# Fitting an antibody to a charged helix and its neighbouring strand

How does a binder cover greasy side chains that sit among charged ones? That is the problem posed by this site on S-adenosylmethionine decarboxylase proenzyme from Katanobacteria, where a helix, a loop and nearby strands mix hydrophobic residues with lysines and carboxylates. Burying hydrocarbon is favourable, but stripping water from a charge is costly unless a partner replaces it.

Target sequence: MKIKKYHQIFDIDNCNKNIKDDQILRDTLQKIAAEVGTKVSEGPVNEECSPENSGYSGLCVVEHARVALQASGETNTIHADIFSFKEWDKEKILKLLLDTFSTKTSEVKNKEMWWG

Starting antibody Fv: VH: EVQLVESGAEVKKPGSSVKVSCKASGYLSRNSVIHWVRQAPGQGLEWMGGIILLFDKTYYAQKFQGRVTITADESTSTAYMELSSLRSEDTAVYYCARSLLGQPGALDVWGQGTTVTVSS VL: QSALTQPASVSGSLGQSVTISCTGTSSDIGGYNKVSWYQQHPGKAPNLMIYETDRASGVSNRFSGSKSGNTASLTISGLQAEDEADYYCSSTGTFSNPVFGGGTKLTVL

Co-folded model of the target and the binder:
């Protein structure tokens, strides 16, 4: 049996002030993980916050999926990286990111691939 | 700065189809949603459908489901709307309009409108 | 086919203020939906005036938008003759699927 692998990256620039709120970032990561995973979302496996850079880097590992969220308060950018053996609702993920972090001038870069 | 230019006016017979084009001049970000909105004479604005360029995904208003097809050609920065099985009540001005993903549903750029007249 | 209710017409005198209402439900305007306002002069395409409370580029500060409960409002102060037009609200919850109100004809006396 061939197992398909799905990968999605979102980069969003010109983000609003929520990019500097670690709790909002943590909550967002958990929501993404819950949407992508096959089980109820578990808390982040690893988190790293850098006060000097107003940065956040978090990773959730759930059954069949890996979700990472990287944010920089210095550049007002956010990067979401999603890998899974199963498809997910990418519009729901993007809407969550935009509703939480975007401004009128935000641009989204989207990369996606699948193979297998 | 983006501008939307639509194809010219059309006169059609009932039962036929019309395809209206909407070409962007200037840069059209892939963060754009292209919407189609029509306005019958003396009536209000009616959303028909749209295409999210980032995902190449179309949505249609329930009223038009099955009669409308929306596509986009990224190489020419042109969106298209085709309405089939035309009736006299489809006589209207057809607008294309753009929103950005960061401000959903804010139609900040509009085409000039394409008048479609359906008569026998 | 509009789910949003606007008055069919409103009027005001030069220099006065007028408010145009747009009433929806707790599942759209009263919930998370974003509201936009458009001005349309006869024979012209609509123009975006307001997104939520933000004025579109080039729009006079005489125009303001607000929302309370299930009702969004467009207020135009210091009415001028060129403000005479049709005004539409719209409600959007996702990237695609704006719903327009029926429109309001503003007459400047």
């Amino acid at each position: 049996m061939k197992i398909k692998k799905y990968h999605q990256i979102f980069d969003i620039d010109n983000c609003n002030k929520n990019i500097k709120d670690d709790q909002i970032l943590r909550d967002t990561l958990q929501k993404i993980a819950a949407e992508v995973g096959t089980k109820v979302s578990e808390g982040p496996v690893n988190e790293e916050c850098s006060p000097e850079n107003s940065g956040y880097s978090g990773l959730c590992v759930v059954e069949h999926a890996r979700v990472a969220l990287q944010a920089s308060g210095e550049t007002n950018t956010i990067h979401a990286d999603i890998f899974s053996f199963k498809e997910w609702d990418k519009e729901k993920i993007l809407k969550l990111l935009l509703d939480t972090f975007s401004t009128k001038t935000s641009e989204v870069k989207n990369k996606e691939m699948w193979w297998g | 700065e983006v501008q939307l230019v639509e194809s010219g006016a059309e006169v059609k017979k009932p039962g036929s189809s019309v395809k209206v084009s909407c070409k962007a001049s200037g840069y059209l970000s892939r963060n754009s949603v292209i919407h189609w909105v029509r306005q019958a004479p003396g009536q209000g604005l009616e959303w028909m459908g749209g295409i999210i360029l980032l995902f190449d995904k179309t949505y249609y208003a329930q009223k038009f489901q099955g009669r409308v097809t929306i596509t986009a050609d990224e190489s020419t920065s042109t969106a298209y709307m085709e309405l089939s099985s035309l009736r006299s009540e489809d006589t209207a001005v057809y607008y294309c309009a753009r929103s950005l993903l960061g401000q959903p549903g804010a139609l900040d750029v509009w085409g000039q409108g394409t008048t479609v007249t359906v008569s026998s | 086919q509009s789910a949003l209710t606007q008055p069919a017409s409103v009027s005001g005198s030069l220099g006065q203020s007028v408010t145009i209402s747009c009433t929806g439900t707790s599942s759209d305007i009263g919930g998370y939906n974003k509201v936009s306002w458009y001005q349309q002069h006869p024979g012209k395409a609509p123009n975006l005036m307001i997104y939520e409370t933000d004025r579109a580029s080039g729009v006079s500060n005489r125009f303001s938008g607000s929302k309370s409960g299930n009702t969004a409002s467009l207020t135009i102060s210091g009415l001028q003759a060129e403000d005479e037009a049709d005004y539409y609200c719209s409600s959007t919850g996702t990237f695609s699927n704006p719903v327009f109100g029926g429109g309001t004809k503003l007459t400047v006396l």

Residues are numbered sequentially along each chain, not by an antibody convention. All structures and binding outcomes here are computed, not measured.

At the start, heavy-chain Phe55 in CDR-H2 rests against target Phe10, Lys90, Glu91 and Leu94, while heavy-chain Lys57 and Tyr59 make polar contacts with that glutamate. CDR-H1 meets the target strand at Glu107 and Val108, CDR-H3 reaches target Lys104, and light-chain Phe95 lies along the helix. Each trial mutates the best design so far, the incumbent.

## 1. Heavy-chain Gly102→Pro

According to the prediction, the Gly102→Pro variant binds far better than the starting design. Glycine in this CDR-H3 position only grazes target Ser102 and Thr103, whereas proline nestles against target Leu98, Ser102, Lys104 and Ser106. The ring probably both fills space and restrains a flexible loop.

Elsewhere, light-chain Asp54 gains a salt bridge to target Lys104, and light-chain Thr94 engages target Lys95 and Asp99. Heavy-chain Ser29 and Asn31 lose their hydrogen bonds to target Glu107, and light-chain Phe95 leaves target Leu98. This variant becomes the incumbent.

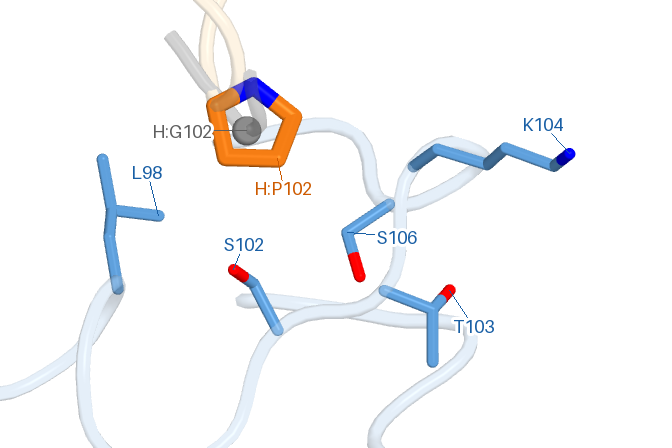
Heavy-chain Gly102→Pro, with the old residue gray, the new one orange, and target Leu98, Ser102, Thr103, Lys104 and Ser106 blue. Only one of the repeated predictions is pictured each time, with dashes for its possible hydrogen bonds; some don't hold up in repeat predictions, and the text doesn't count them.

## 2. Heavy-chain Gln103→Tyr

According to the structural model, Gln103→Tyr decreases binding. Both side chains lean on target Lys104, but with tyrosine present, neighbouring heavy-chain Pro102 loses touch with target Leu98, Ser102 and Lys104. The bulky ring may keep its own contact at the price of unseating CDR-H3. Glutamine stays.

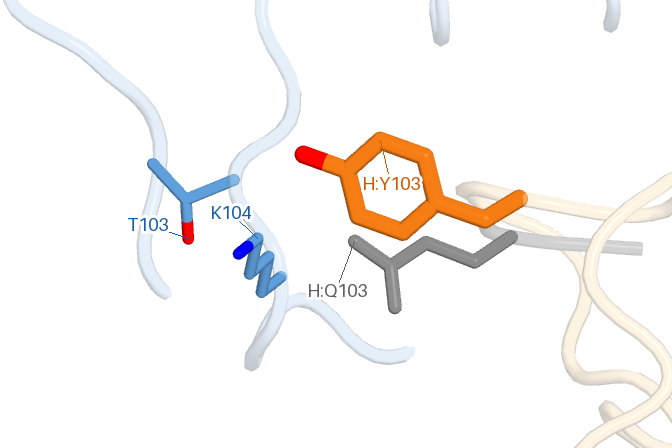
Heavy-chain Gln103→Tyr beside target Thr103 and Lys104.

## 3. Heavy-chain Tyr59→Asn

Tyr59→Asn leaves predicted affinity about as it is. Although this CDR-H2 tyrosine meets target Glu91 in the starting design, it has no stable target contact in the incumbent, and neither does asparagine. That plausibly explains the indifference, and the mutation is not kept.

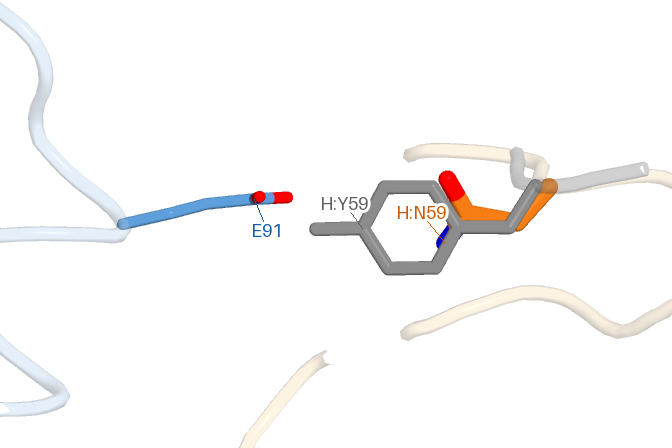
Heavy-chain Tyr59→Asn with target Glu91.

## 4. Heavy-chain Gln103→Asp

The Gln103→Asp variant is predicted to bind far worse than the incumbent. Glutamine lies against target Lys104, so an acid might seem a natural partner, yet the variant cannot be placed reliably on the target. Aspartate is shorter and costlier to dehydrate, and may fail to reproduce glutamine's packing. The incumbent stands.

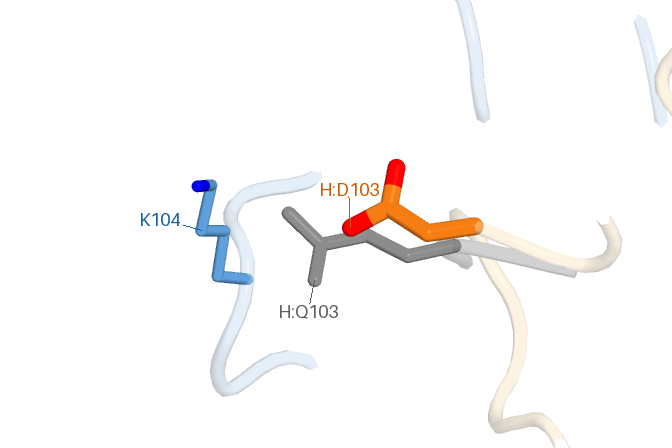
Heavy-chain Gln103→Asp with target Lys104.

## 5. Heavy-chain Asn31→Glu and Gln103→Glu

In the model, Asn31→Glu with Gln103→Glu greatly decreases binding. In the incumbent, heavy-chain Asn31 touches target Val108 and hydrogen-bonds to its backbone, while heavy-chain Gln103 meets target Lys104. The variant yields no trustworthy complex. Both mutations replace a neutral amide with a charge, and this trial cannot divide the blame. Neither is kept.

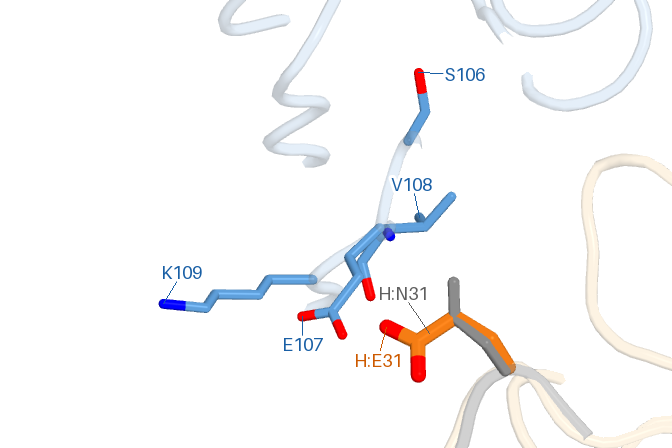
Heavy-chain Asn31→Glu, overlaid on the earlier design's pose, near target Ser106, Glu107, Val108 and Lys109.

## 6. Heavy-chain Leu54→Phe

Leu54→Phe sharply weakens predicted affinity. The CDR-H2 leucine fits against Val108 and Asn110 of the target strand, but with phenylalanine the binding geometry becomes uncertain. Since both residues are hydrophobic, shape is the likelier issue: a broad, flat ring may not fit where a branched chain does. Leucine stays.

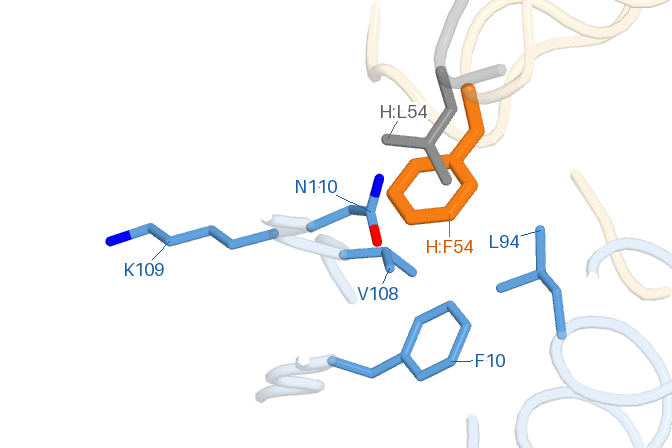
Heavy-chain Leu54→Phe among target Phe10, Leu94, Val108 and Asn110.

## 7. Heavy-chain Phe55→Ser

The prediction has the Phe55→Ser variant binding far worse than the incumbent. Phenylalanine spans target Phe10 and the helix residues Lys90, Glu91 and Leu94, and without it no convincing arrangement emerges. A small, polar serine presumably cannot cover this patch, which includes the hydrocarbon stems of charged residues. Phenylalanine stays.

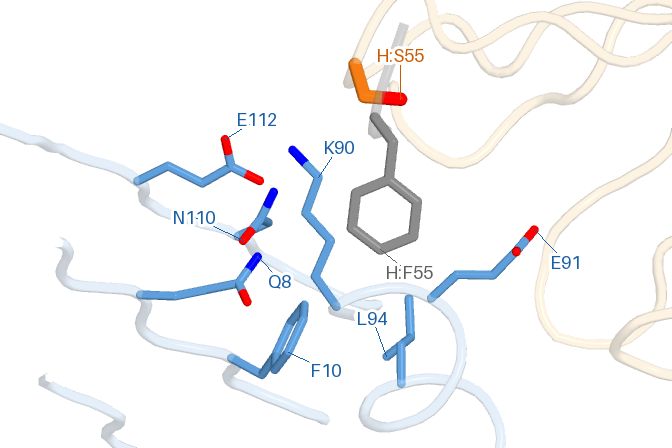
Heavy-chain Phe55→Ser, overlaid on the earlier design's pose, with target Phe10, Lys90, Glu91 and Leu94.

## 8. Heavy-chain Asn31→Asp

According to the structural model, Asn31→Asp greatly decreases binding. Asparagine hydrogen-bonds to the backbone of target Val108, while the aspartate variant has no dependable placement. Aspartate is nearly the same shape, but its side chain cannot donate a hydrogen bond and brings negative charge near target Glu107. Either effect could also apply to glutamate in trial 5. Asparagine stays.

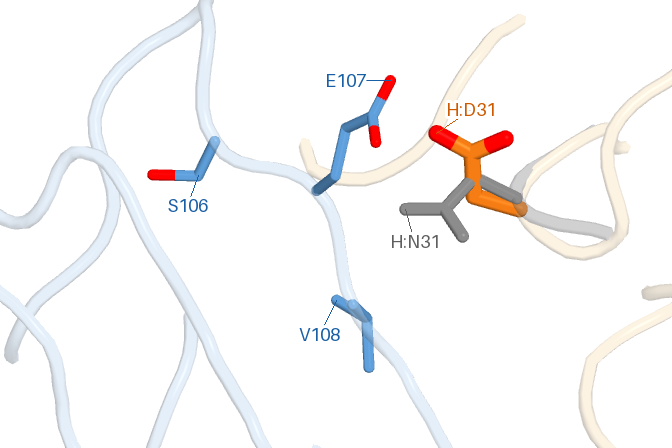
Heavy-chain Asn31→Asp, overlaid on the earlier design's pose, beside target Ser106, Glu107 and Val108.

## 9. Heavy-chain Ile52→Phe and light-chain Phe95→Gly

Together, Ile52→Phe and Phe95→Gly severely weaken expected affinity. Heavy-chain Ile52 only brushes target Glu91, whereas light-chain Phe95 covers target Glu91, Leu94 and Lys95. The variant's contacts cannot be read with confidence. Crowding in CDR-H2, loss of the CDR-L3 ring, or both could be responsible, and the incumbent stands.

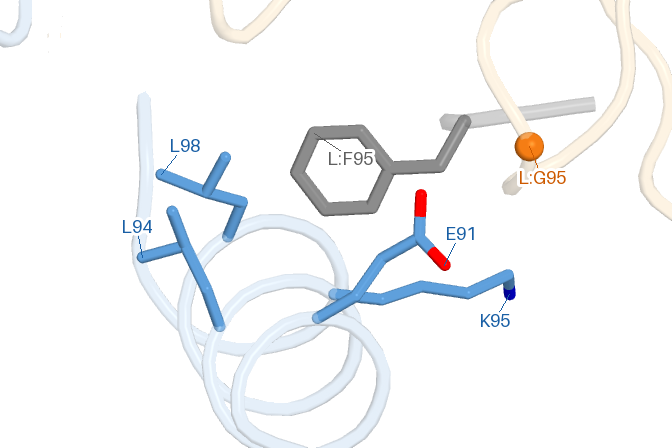
Light-chain Phe95→Gly, overlaid on the earlier design's pose, with target Glu91, Leu94, Lys95 and Leu98.

## 10. Heavy-chain Pro102→Thr and light-chain Pro98→Phe

The variant carrying Pro102→Thr and Pro98→Phe is predicted to bind about as well as the incumbent. Of heavy-chain Pro102's partners, threonine retains only target Ser106. Light-chain position 98 makes no lasting target contact in either form. Light-chain Asp54 gains packing against target Lys104, and light-chain Thr94 loses its hydrogen bond to target Asp99.

These contacts do not readily explain the tie. Perhaps branched threonine, like proline, restricts the backbone more than glycine does, though the second mutation could be compensating. Neither is carried forward.

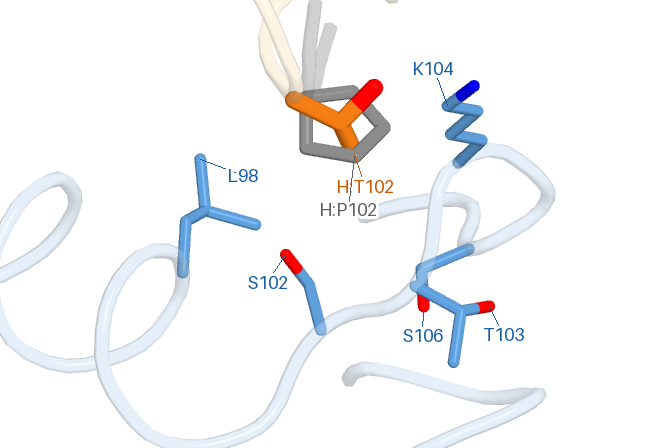
Heavy-chain Pro102→Thr with target Leu98, Ser102, Lys104 and Ser106.

## 11. Light-chain Thr94→Gly

In the model, Thr94→Gly increases binding. This CDR-L3 threonine touches target Lys95 and hydrogen-bonds to target Asp99, while glycine scarcely reaches the lysine. Adjacent light-chain Phe95 regains target Leu98, but heavy-chain Pro102 loses target Leu98 and Ser102, and light-chain Asp54 loses its salt bridge.

Glycine may let the neighbouring ring settle more comfortably, although the contacts alone do not account for the gain. This variant becomes the incumbent.

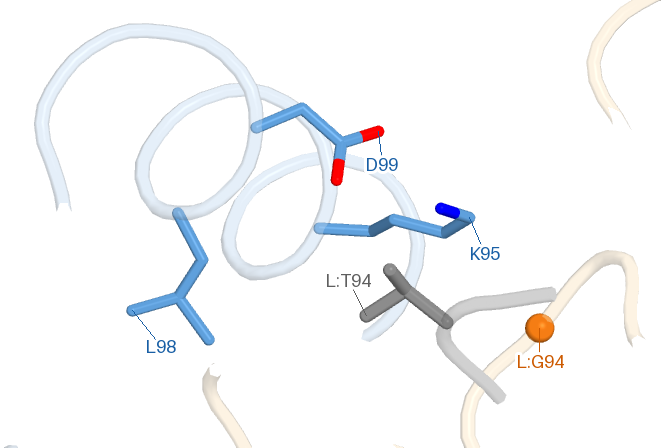
Light-chain Thr94→Gly beside target Lys95, Leu98 and Asp99.

## 12. Heavy-chain Lys57→Asn and Pro102→Tyr

Lys57→Asn with Pro102→Tyr weakens predicted affinity. The lysine's salt bridge to target Glu91 gives way to glancing contacts with target Lys90 and Glu91. In CDR-H3, tyrosine keeps proline's contact with target Lys104 but not Ser106. Either the lost charge pair or the altered loop fit could matter, and neither mutation is kept.

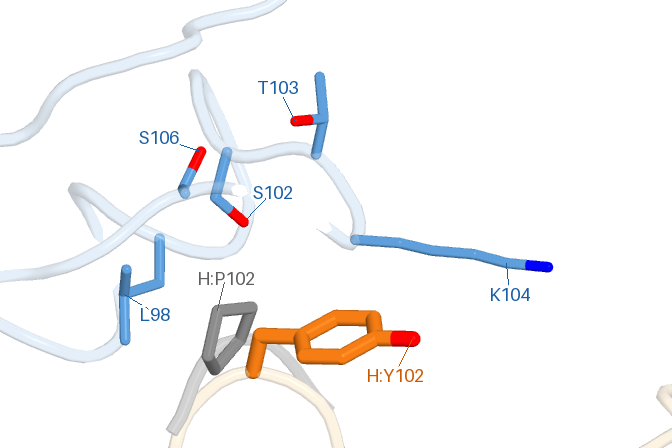
Heavy-chain Pro102→Tyr with target Leu98, Ser102, Lys104 and Ser106.

## 13. Heavy-chain Gln103→Glu

According to the prediction, the Gln103→Glu variant binds worse than the incumbent. Glutamate lies against target Lys104 as glutamine does, without forming a salt bridge. Light-chain Asp54 regains that bridge instead, and heavy-chain Pro102 trades target Ser106 for Leu98 and Ser102.

The contacts offer no obvious cause. Taken with aspartate in trial 4, the result suggests that an acid here pays for dehydration with little return. Glutamine stays.

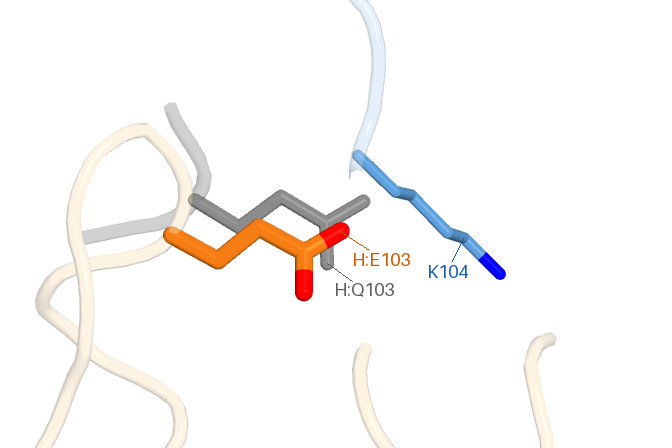
Heavy-chain Gln103→Glu beside target Lys104.

## 14. Heavy-chain Tyr59→Asn and light-chain Tyr32→Asp

According to the structural model, Tyr59→Asn with Tyr32→Asp increases binding. In this incumbent, heavy-chain Tyr59 both packs against and hydrogen-bonds to target Glu91, and asparagine preserves the hydrogen bond. Light-chain Tyr32 in CDR-L1 has no consistent partner, whereas aspartate makes a backbone hydrogen bond to target Lys95.

Heavy-chain Ile52, Phe55 and Pro102 gain contact with target Glu91, Asn110 and Leu98, respectively. Meanwhile heavy-chain Asn31 leaves target Glu107, heavy-chain Pro102 leaves target Ser106, and light-chain Phe95 leaves target Leu98.

The neutral result of trial 3 points toward the aspartate, whose charge may suit the nearby lysine, but that trial used a different incumbent, so the credit remains uncertain. Both mutations are carried forward.

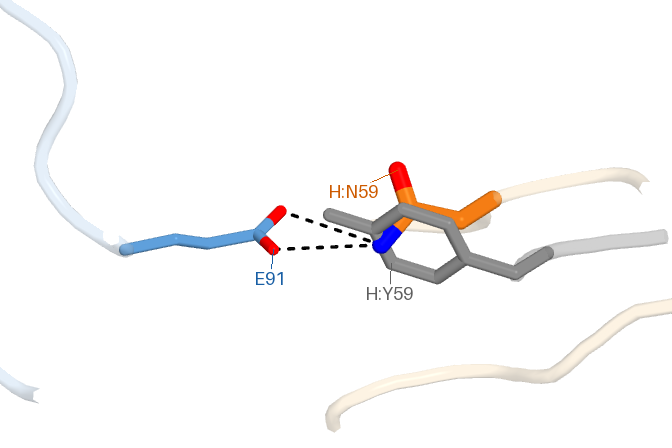
Heavy-chain Tyr59→Asn beside target Glu91.

## 15. Light-chain Phe95→Arg

Phe95→Arg greatly weakens computed affinity. The ring lies across target Glu91, Leu94 and Lys95, and the arginine variant finds no well-defined seat. Arginine could in principle pair with the glutamate, but it probably covers the leucine poorly and brings positive charge toward the lysine. Phenylalanine stays.

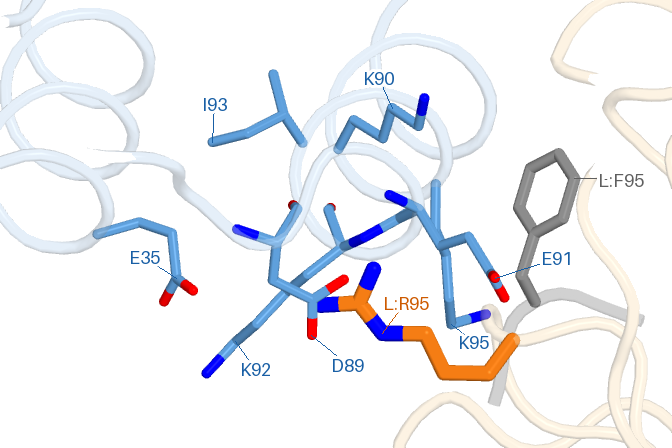
Light-chain Phe95→Arg, overlaid on the earlier design's pose, with target Lys90, Glu91, Lys92 and Lys95.

## What this target wants

The best design in the series is that of trial 14, which is predicted to bind far better than the start and has a confidently modelled interface. It carries heavy-chain Tyr59→Asn and Gly102→Pro, with light-chain Tyr32→Asp and Thr94→Gly.

Final sequence: VH: EVQLVESGAEVKKPGSSVKVSCKASGYLSRNSVIHWVRQAPGQGLEWMGGIILLFDKTNYAQKFQGRVTITADESTSTAYMELSSLRSEDTAVYYCARSLLPQPGALDVWGQGTTVTVSS VL: QSALTQPASVSGSLGQSVTISCTGTSSDIGGDNKVSWYQQHPGKAPNLMIYETDRASGVSNRFSGSKSGNTASLTISGLQAEDEADYYCSSTGGFSNPVFGGGTKLTVL

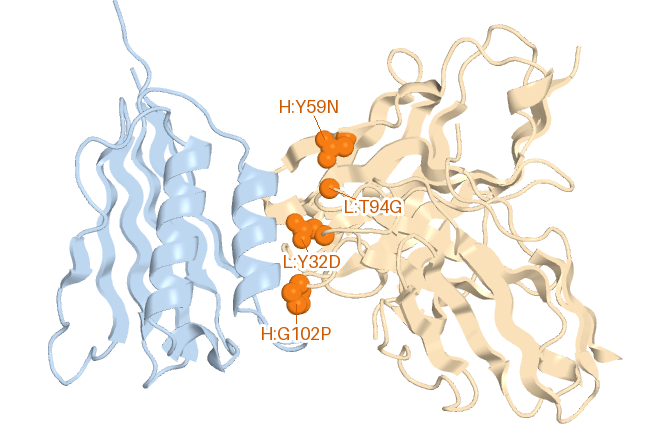
The final complex, with the target pale blue, the binder pale orange, and side chains that differ from the start as orange spheres.

The predictions favour a closely fitted hydrophobic centre: phenylalanines at heavy-chain 55 and light-chain 95 around target Leu94, and leucine at heavy-chain 54 against the strand. At the target loop they prefer proline to glycine at heavy-chain 102, with threonine possibly tolerated, and neutral glutamine at heavy-chain 103.

Around that centre, they favour specific polar partners. Heavy-chain Asn31 bonds to the backbone of target Val108, and heavy-chain Lys57 and Asn59 engage target Glu91. Light-chain Asp32, Lys34 and Asp54 meet target Lys95, Asp99 and Lys104, respectively, although Lys34 also sits near the like charge of target Lys95. Glycine is preferred to threonine at light-chain 94.

The predictions argue against acids at heavy-chain 31 or 103, aromatic bulk at heavy-chain 54 or 103, and small or charged replacements for either central phenylalanine. On this surface, a nearby opposite charge is not reason enough to give up a neutral side chain that fits.